The target was a MarR-family DNA-binding transcriptional regulator from Actinomycetes.

Target sequence: MSSGASSSRAELLAEMESVMRDNASRGLLMHQAIADRFGLGPTDIKCLDLAREEENLTAGRLAEITGLSTSAVTALLDRLEKADFIRRRRDPSDRRRVFVVSTGRREAETARAFAPLRELMLRGLEGYSEDELRLIRDFLRGITDGVTEIVRRYRAEGP

Starting binder sequence: SEKEEERENRSFYLAYMRFSSLFVALDALRRLETGEGDPEENQETLELALEILASVEQQMEALEAEEAAD

Backbone model:
């Protein structure tokens, strides 16, 4: 694309594409920065997700889902408990069973880190008319729905 | 209330991350399909974006369950 041959519409559309790509990339960088700050790798995050999703998550169940050895799961849980991301709770009906429970620390730290993001968005939108807000809403809704469907098909078809 | 504000901030963060991970996944898929860039890097990016998307979706479900319990 050359500056001397481009139309203003073509230049604006290219700029919109660049802005959308940049915004999405920065969002993922922000997510990763928070995980890095607390030393959370992908397996740690999966453990925390499972502890929130499953009421009675055990180390054995975690090993089954993740494919990790029993010793690797124990080391992971020890590290997460020391950092206050999980706690162990013994099954009152069977003292040999221990459940992994999320403390909510990941959620609390995330909320704290991003507390001003919603305010920033609302303030940024104050200068737009209702018609402009409807236009922005319609565009974002349309593109989000389309991308969701594309990704859903990829997930359903597998690699 | 402070508890409601925390939930709203988490909700917006999760929506923002869902949007972001969806678009990064889409761009990685496009690059893999067209042959743009390094395929190994594009595949790693796609896998990361999909992992984040799955985690975000789980957290959104958990947040909805918290709100329903109130």
């Amino acid at each position: 694309m050359s500056s001397g041959a481009s139309s203003s519409r073509a230049e604006l559309l290219a700029e919109m594409e660049s802005v959308m790509r940049d915004n999405a990339s920065r969002g993922l960088l922000m997510h990763q920065a928070i995980a890095d700050r607390f030393g959370l790798g992908p397996t740690d995050i999966k453990c925390l997700d499972l502890a929130r999703e499953e009421e009675n998550l055990t180390a054995g169940r975690l090993a089954e889902i993740t494919g990790l050895s029993t010793s690797a799961v124990t080391a992971l849980l020890d590290r997460l408990e020391k950092a206050d991301f999980i706690r162990r709770r013994r099954d009152p009906s069977d003292r040999r069973r221990v459940f992994v429970v999320s403390t909510g620390r990941r959620e609390a730290e995330t909320a704290r880190a991003f507390a001003p993001l919603r305010e920033l968005m609302l303030r940024g939108l104050e200068g737009y008319s209702e018609d402009e807000l409807r236009l922005i809403r319609d565009f974002l809704r349309g593109i989000t729905d389309g991308v969701t469907e594309i990704v859903r098909r990829y997930r359903a078809e597998g690699p | 209330s402070e508890k409601e504000e925390e939930r709203e901030n988490r909700s917006f963060y999760l929506a923002y991350m869902r949007f972001s991970s969806l678009f990064v996944a889409l761009d990685a898929l496009r690059r893999l399909e067209t042959g743009e860039g390094d395929p190994e890097e594009n595949q790693e990016t796609l896998e990361l974006a999909l992992e984040i998307l799955a985690s975000v979706e789980q957290q959104m479900e958990a947040l909805e369950a918290e709100e329903a319990a109130d």

All structures and effects on binding were computed with a model, not measured.

The first mutant carried L48Y in the binder's second helix and was predicted to be advantageous. Leucine had only grazed target Q32, whereas tyrosine rested against target L28. The larger ring probably reached nonpolar surface that leucine could not. This mutant became the running best.

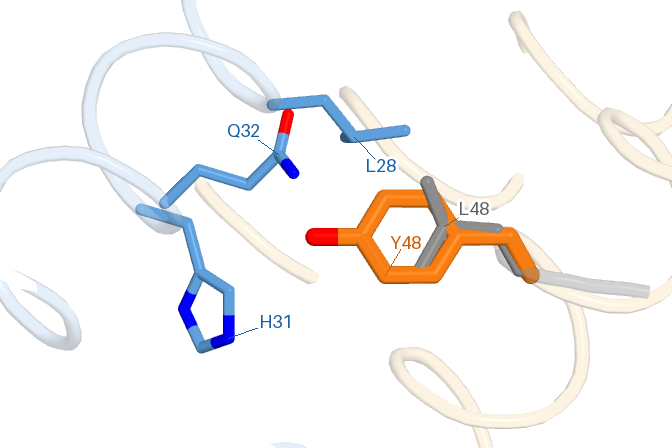
Binder mutation L48Y near target L28, H31 and Q32, with the old side chain in gray, the new one in orange and target residues in blue. Here and below, any dashes link polar atoms that lie close in one sampled model; some don't hold up in repeat predictions, and the text doesn't count them.

With F23L, E57R and Q59R together, predicted binding was greatly reduced. In the first helix, binder F23 had lain against target M20, I143 and V147; leucine kept M20 and met A24 but lost the other two. Binder R57 gave up a salt bridge to target R155, while R59 formed one with target D49 but sat near the like-charged R52. Lost nonpolar contact and unfavorable charges may both have contributed.

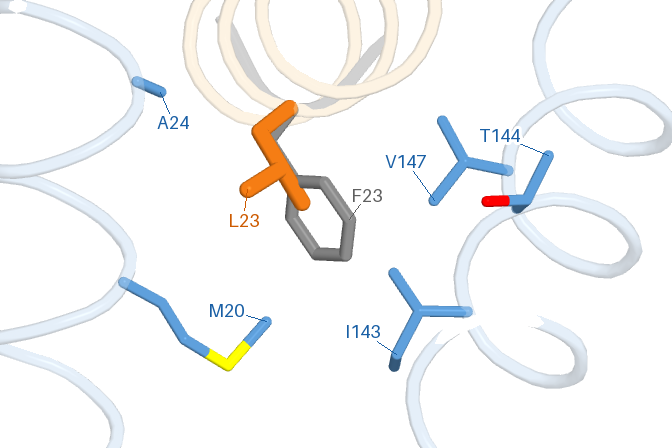
Binder F23L with target M20, A24, I143, T144 and V147.

The combination of F23L, V24G and I52M ranked worse than the running best. Binder L23 again lacked the contacts with target I143 and V147. Glycine, which has no side chain and tends to destabilize helices, nearly lost valine's hold on target A24 and L28. Binder M52 left target L28 and H31 for I45. Thinner nonpolar coverage was a plausible cause.

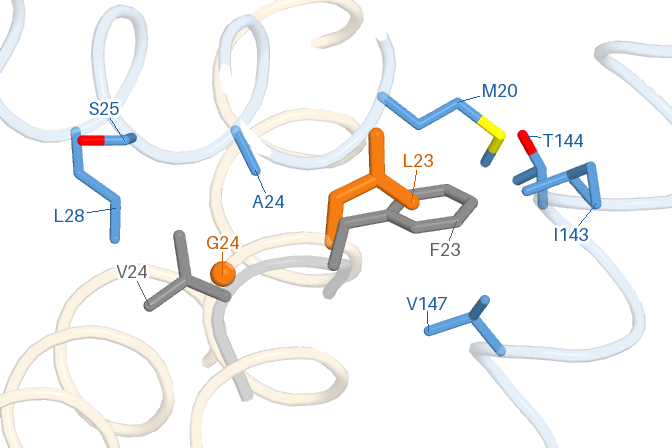
Binder F23L and V24G with target M20, A24, L28, I143 and V147.

Q58S alone left predicted binding essentially unchanged. Glutamine had made only glancing contact with target D49 and E53, and serine formed a hydrogen bond to E53. An exposed hydrogen bond competes with water, which may explain the lack of benefit. The mutation was not kept at this stage.

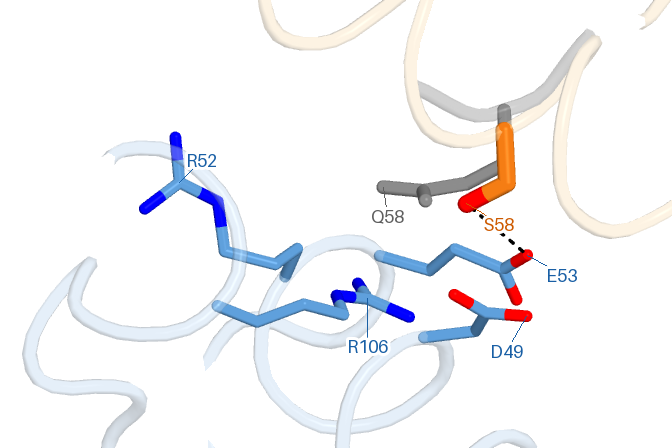
Binder Q58S with target D49, R52, E53 and R106.

Predicted affinity fell with Y16F and F23Y. Without its hydroxyl, binder residue 16 stayed against target G27 and L117 but lost F114. With an added hydroxyl, residue 23 kept target M20 and traded I143 and V147 for R21 and A24. A polar tip may have been unwelcome among those hydrophobic side chains, although either mutation could have been responsible.

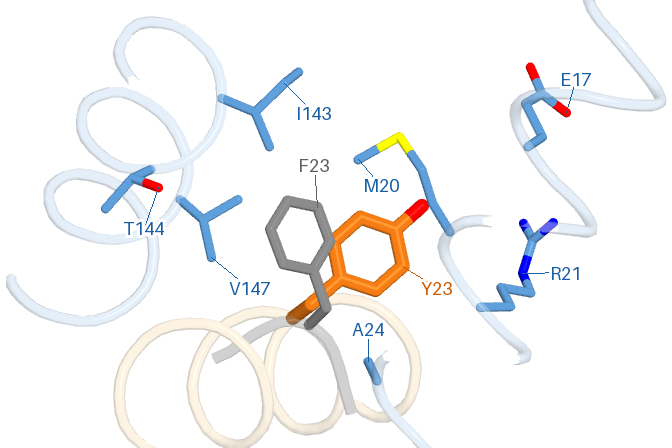
Binder F23Y with target M20, R21, A24, I143 and V147.

Pairing E6L with L26A improved predicted binding greatly. Binder L6 kept glutamate's contact with target A108 and added A111, offering a nonpolar side chain to two alanines. Binder A26 still touched target V147 and I150, so leucine's bulk appeared unnecessary there. Binder Y13 also gained target M30 and I34 while losing T110. Neither mutation could be credited alone, and both entered the running best.

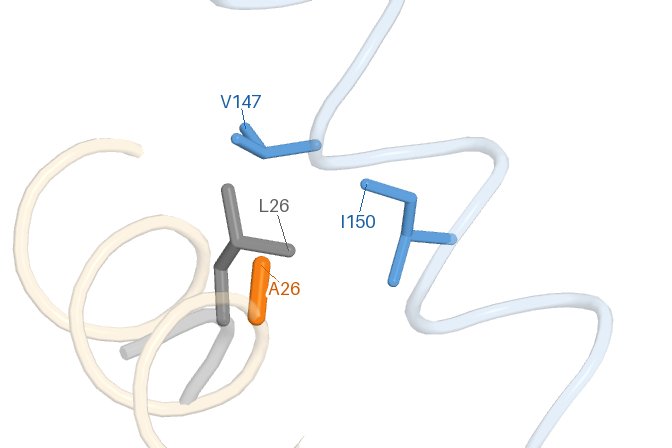
Binder L26A with target V147 and I150.

E51Y with S55P was predicted to be tolerated. Binder Y51 settled against target P42, which glutamate had hardly reached, while proline lost serine's hydrogen bond to target D49. The effects may have canceled, or both positions may have mattered little. The running best stayed as it was.

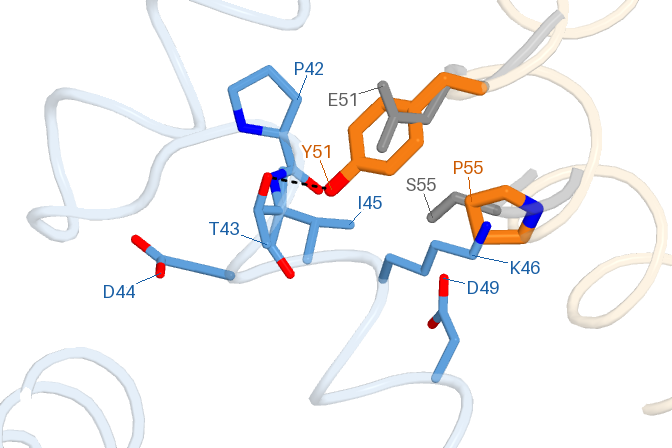
Binder E51Y and S55P with target P42, I45 and D49.

A mutant combining Y13I, A26Q and L50W ranked far worse. Binder Y13 had touched target M30, I34 and F114 and hydrogen-bonded to H31. Isoleucine kept M30 and F114 and met A111, but lost I34 and the hydrogen bond. Binder Q26 placed a polar amide against target V147 and I150, and W50 touched target Y154 as leucine had. Losing the ring at 13 and adding polarity at 26 were both plausible costs.

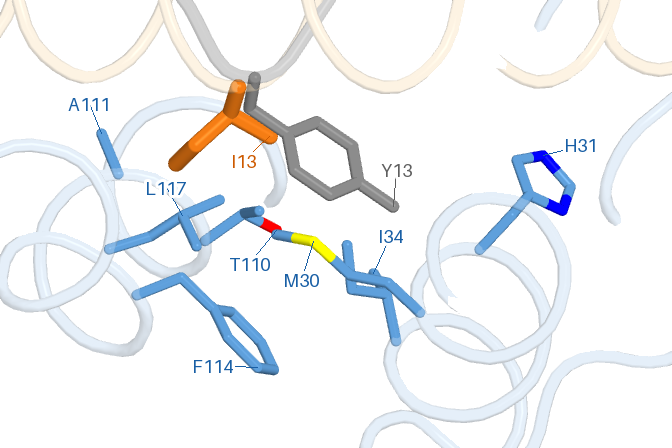
Binder Y13I with target M30, H31, I34, A111 and F114.

S20M with L53Y was predicted to be severely damaging. Binder S20 had sat against target A24, and L53 against target R155. The model could not place the mutant reliably, so its contacts offered no explanation. Both side chains grew, and crowding at the small serine's position was one possibility.

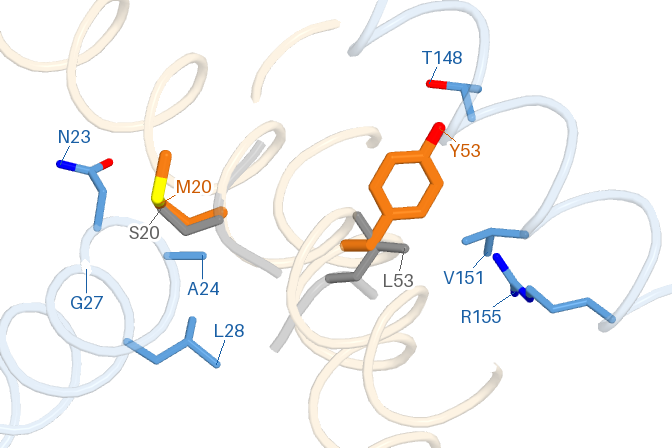
Binder S20M and L53Y with target A24, G27, V151 and R155.

Predicted affinity rose when N9D was combined with Q58S. Aspartate kept asparagine's contact with target A115 and added a salt bridge to target R118. Binder S58 hydrogen-bonded to target R52 and E53, where glutamine had simply touched E53. Since Q58S alone had made little difference in an earlier background, the new charge pair was the likelier source of the gain. Both mutations were carried forward.

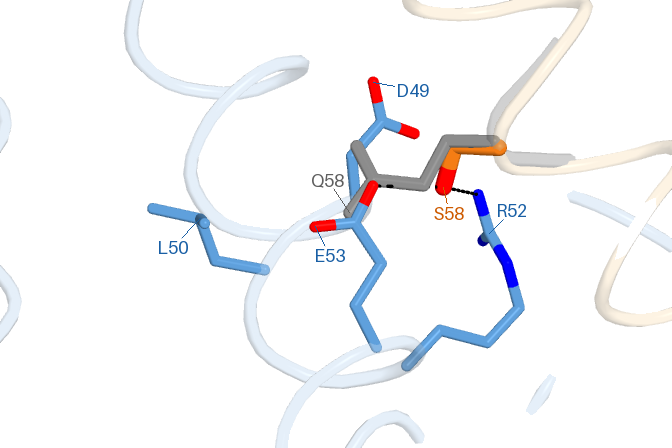
Binder Q58S with target D49, L50, R52 and E53.

I52V ranked about level with the running best and was not kept at this stage. The shorter valine still met target H31 but no longer reached L28, and binder M17 also lost L28. Those contacts with L28 seemed dispensable here.

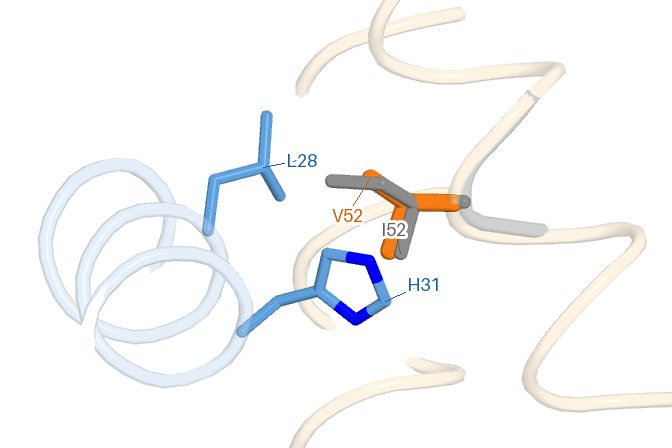
Binder I52V with target L28 and H31.

Predicted binding was also about the same with E8Q, which was not adopted. Binder residue 8 stayed against target R118, exchanging a salt bridge for a hydrogen bond. A neutral polar group apparently sufficed, perhaps because binder D9 already supplied a countercharge.

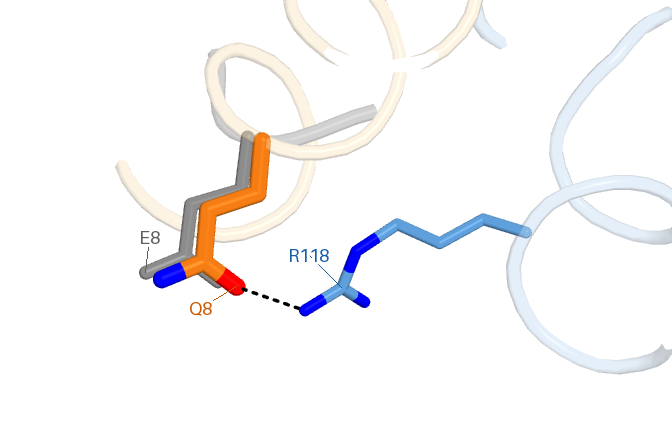
Binder E8Q with target R118.

L29S together with R30H reduced predicted binding. Leucine had leaned on target Y154, which serine scarcely reached. Histidine removed the proximity of binder R30 to the like-charged target R21 but made no lasting contact of its own. As relieving repulsion would ordinarily help, the lost nonpolar contact was the more likely cause.

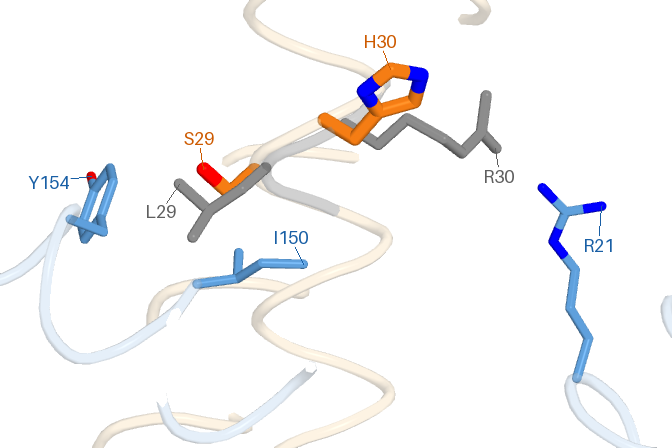
Binder L29S and R30H with target R21, I150 and Y154.

S58R was predicted to be tolerated. Arginine replaced serine's hydrogen bonds to target R52 and E53 with a salt bridge to target D49, while binder E61 came near the like-charged E53. Position 58 seemed to accept several polar arrangements, and the running best retained serine.

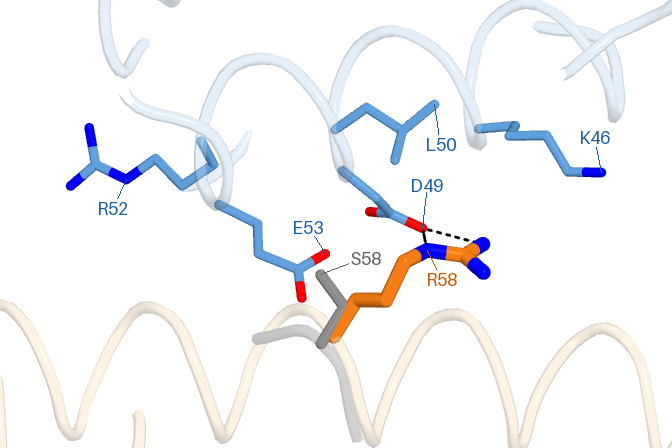
Binder S58R with target D49, R52 and E53.

For S21F with L46I, predicted affinity fell sharply. Binder S21 had only brushed target L28, whereas phenylalanine pressed against G27, L28 and H31, and binder M17 and I52 both lost L28. Binder I46 kept leucine's contact with target Y154. The ring may have crowded an already occupied surface, though the contacts did not clearly account for so large a drop.

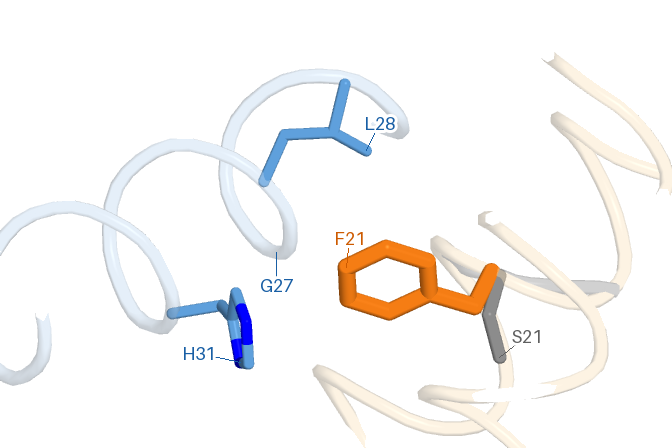
Binder S21F with target G27, L28 and H31.

The mutant bearing F23E and E57Q ranked far below the running best. Binder F23 had covered target M20, R21, A24 and I143, and glutamate retained only A24. Binder Q57 lost the salt bridge to target R155. Putting a charge in a largely hydrophobic site was probably costly, but the broken ion pair could also have mattered.

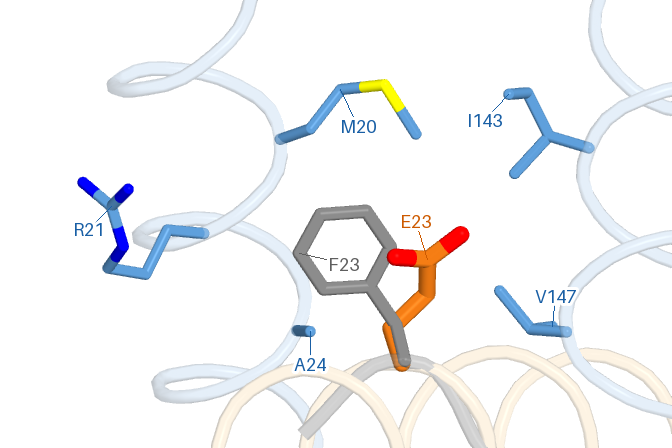
Binder F23E with target M20, R21, A24, I143 and V147.

M17F, I52V and Q59E together were predicted to be advantageous. Binder residue 17 kept target H31 and exchanged G27 and L28 for M30 and F114, bringing its ring against another aromatic. Binder V52 again touched H31 without L28, and Y13 gained target A111 and A115. Binder E59 met the like-charged target E107, whereas glutamine had grazed D49, R52 and R106. With I52V neutral alone and that charge pairing unpromising, M17F was the likeliest contributor, although it was never isolated. All three joined the running best.

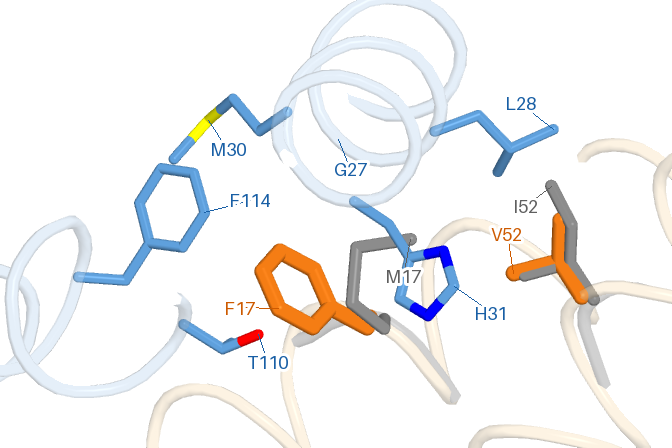
Binder M17F and I52V with target G27, L28, M30, H31 and F114.

L22A with S55I reduced predicted binding. Binder L22 had lain across target V147, T148 and V151, a surface that alanine hardly reached. Binder I55 exchanged serine's hydrogen bonds to target D49 and R106 for contacts with H31 and I45. Because the earlier mutant containing S55P had been tolerated, shortening residue 22 seemed the stronger explanation. The mutations were not kept.

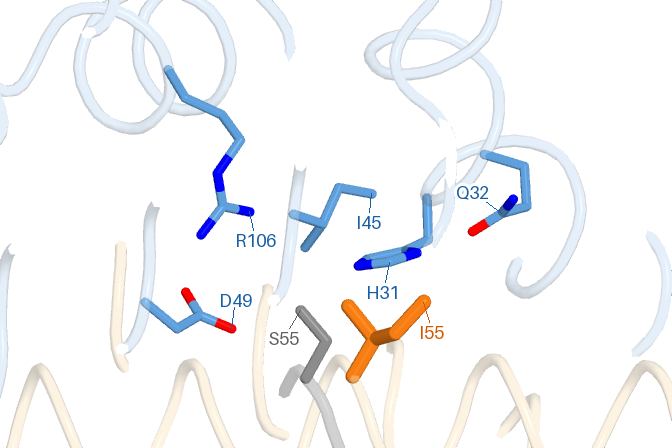
Binder S55I with target H31, Q32, I45, D49 and R106.

The best design overall carried E6L, N9D, M17F, L26A, L48Y, I52V, Q58S and Q59E. It ranked far better than the starting binder, and its interface was predicted with confidence.

Final binder sequence: SEKEELREDRSFYLAYFRFSSLFVAADALRRLETGEGDPEENQETLEYALEVLASVESEMEALEAEEAAD

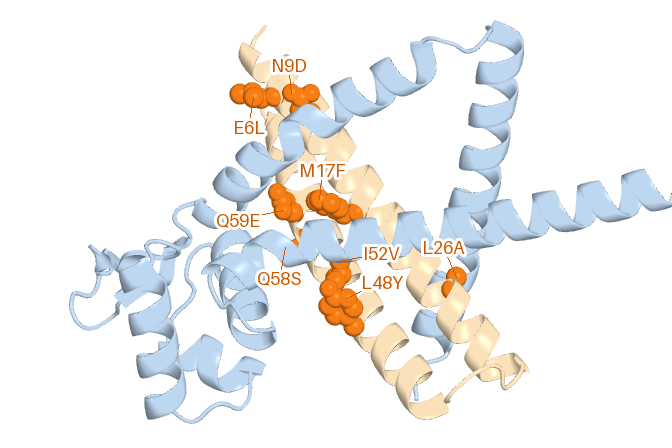
The whole final complex, with the target in pale blue, the binder in pale orange and the side chains that differ from the start as orange spheres.

Taken together, the predictions favored a binder whose first helix presented a broad aromatic and hydrophobic face. Binder F12, Y13, Y16 and F17 covered the target surface around M30, H31, F114 and L117, while F19 and F23 met target M20 and I143. Every mutant that replaced F23 ranked worse, though each also carried other mutations. Aliphatic side chains appeared to suit binder position 22 against target V147 and V151, position 24 against A24 and L28, and position 29 against Y154. Alanine sufficed at 26. In the second helix, tyrosine at 48, against target L28, gave the only predicted gain traced to a single mutation.

Around this core, the predictions favored acidic side chains at binder positions 9 and 57, facing target R118 and R155, and leucine at 6, although these preferences came from combined mutations. Binder positions 8, 52 and 58 accepted alternatives. The changes to avoid, again inferred from combined mutants, were added bulk at the small serines 20 and 21, polar groups at 23 and 26, and trimming the side chains at 13, 22, 24 and 29.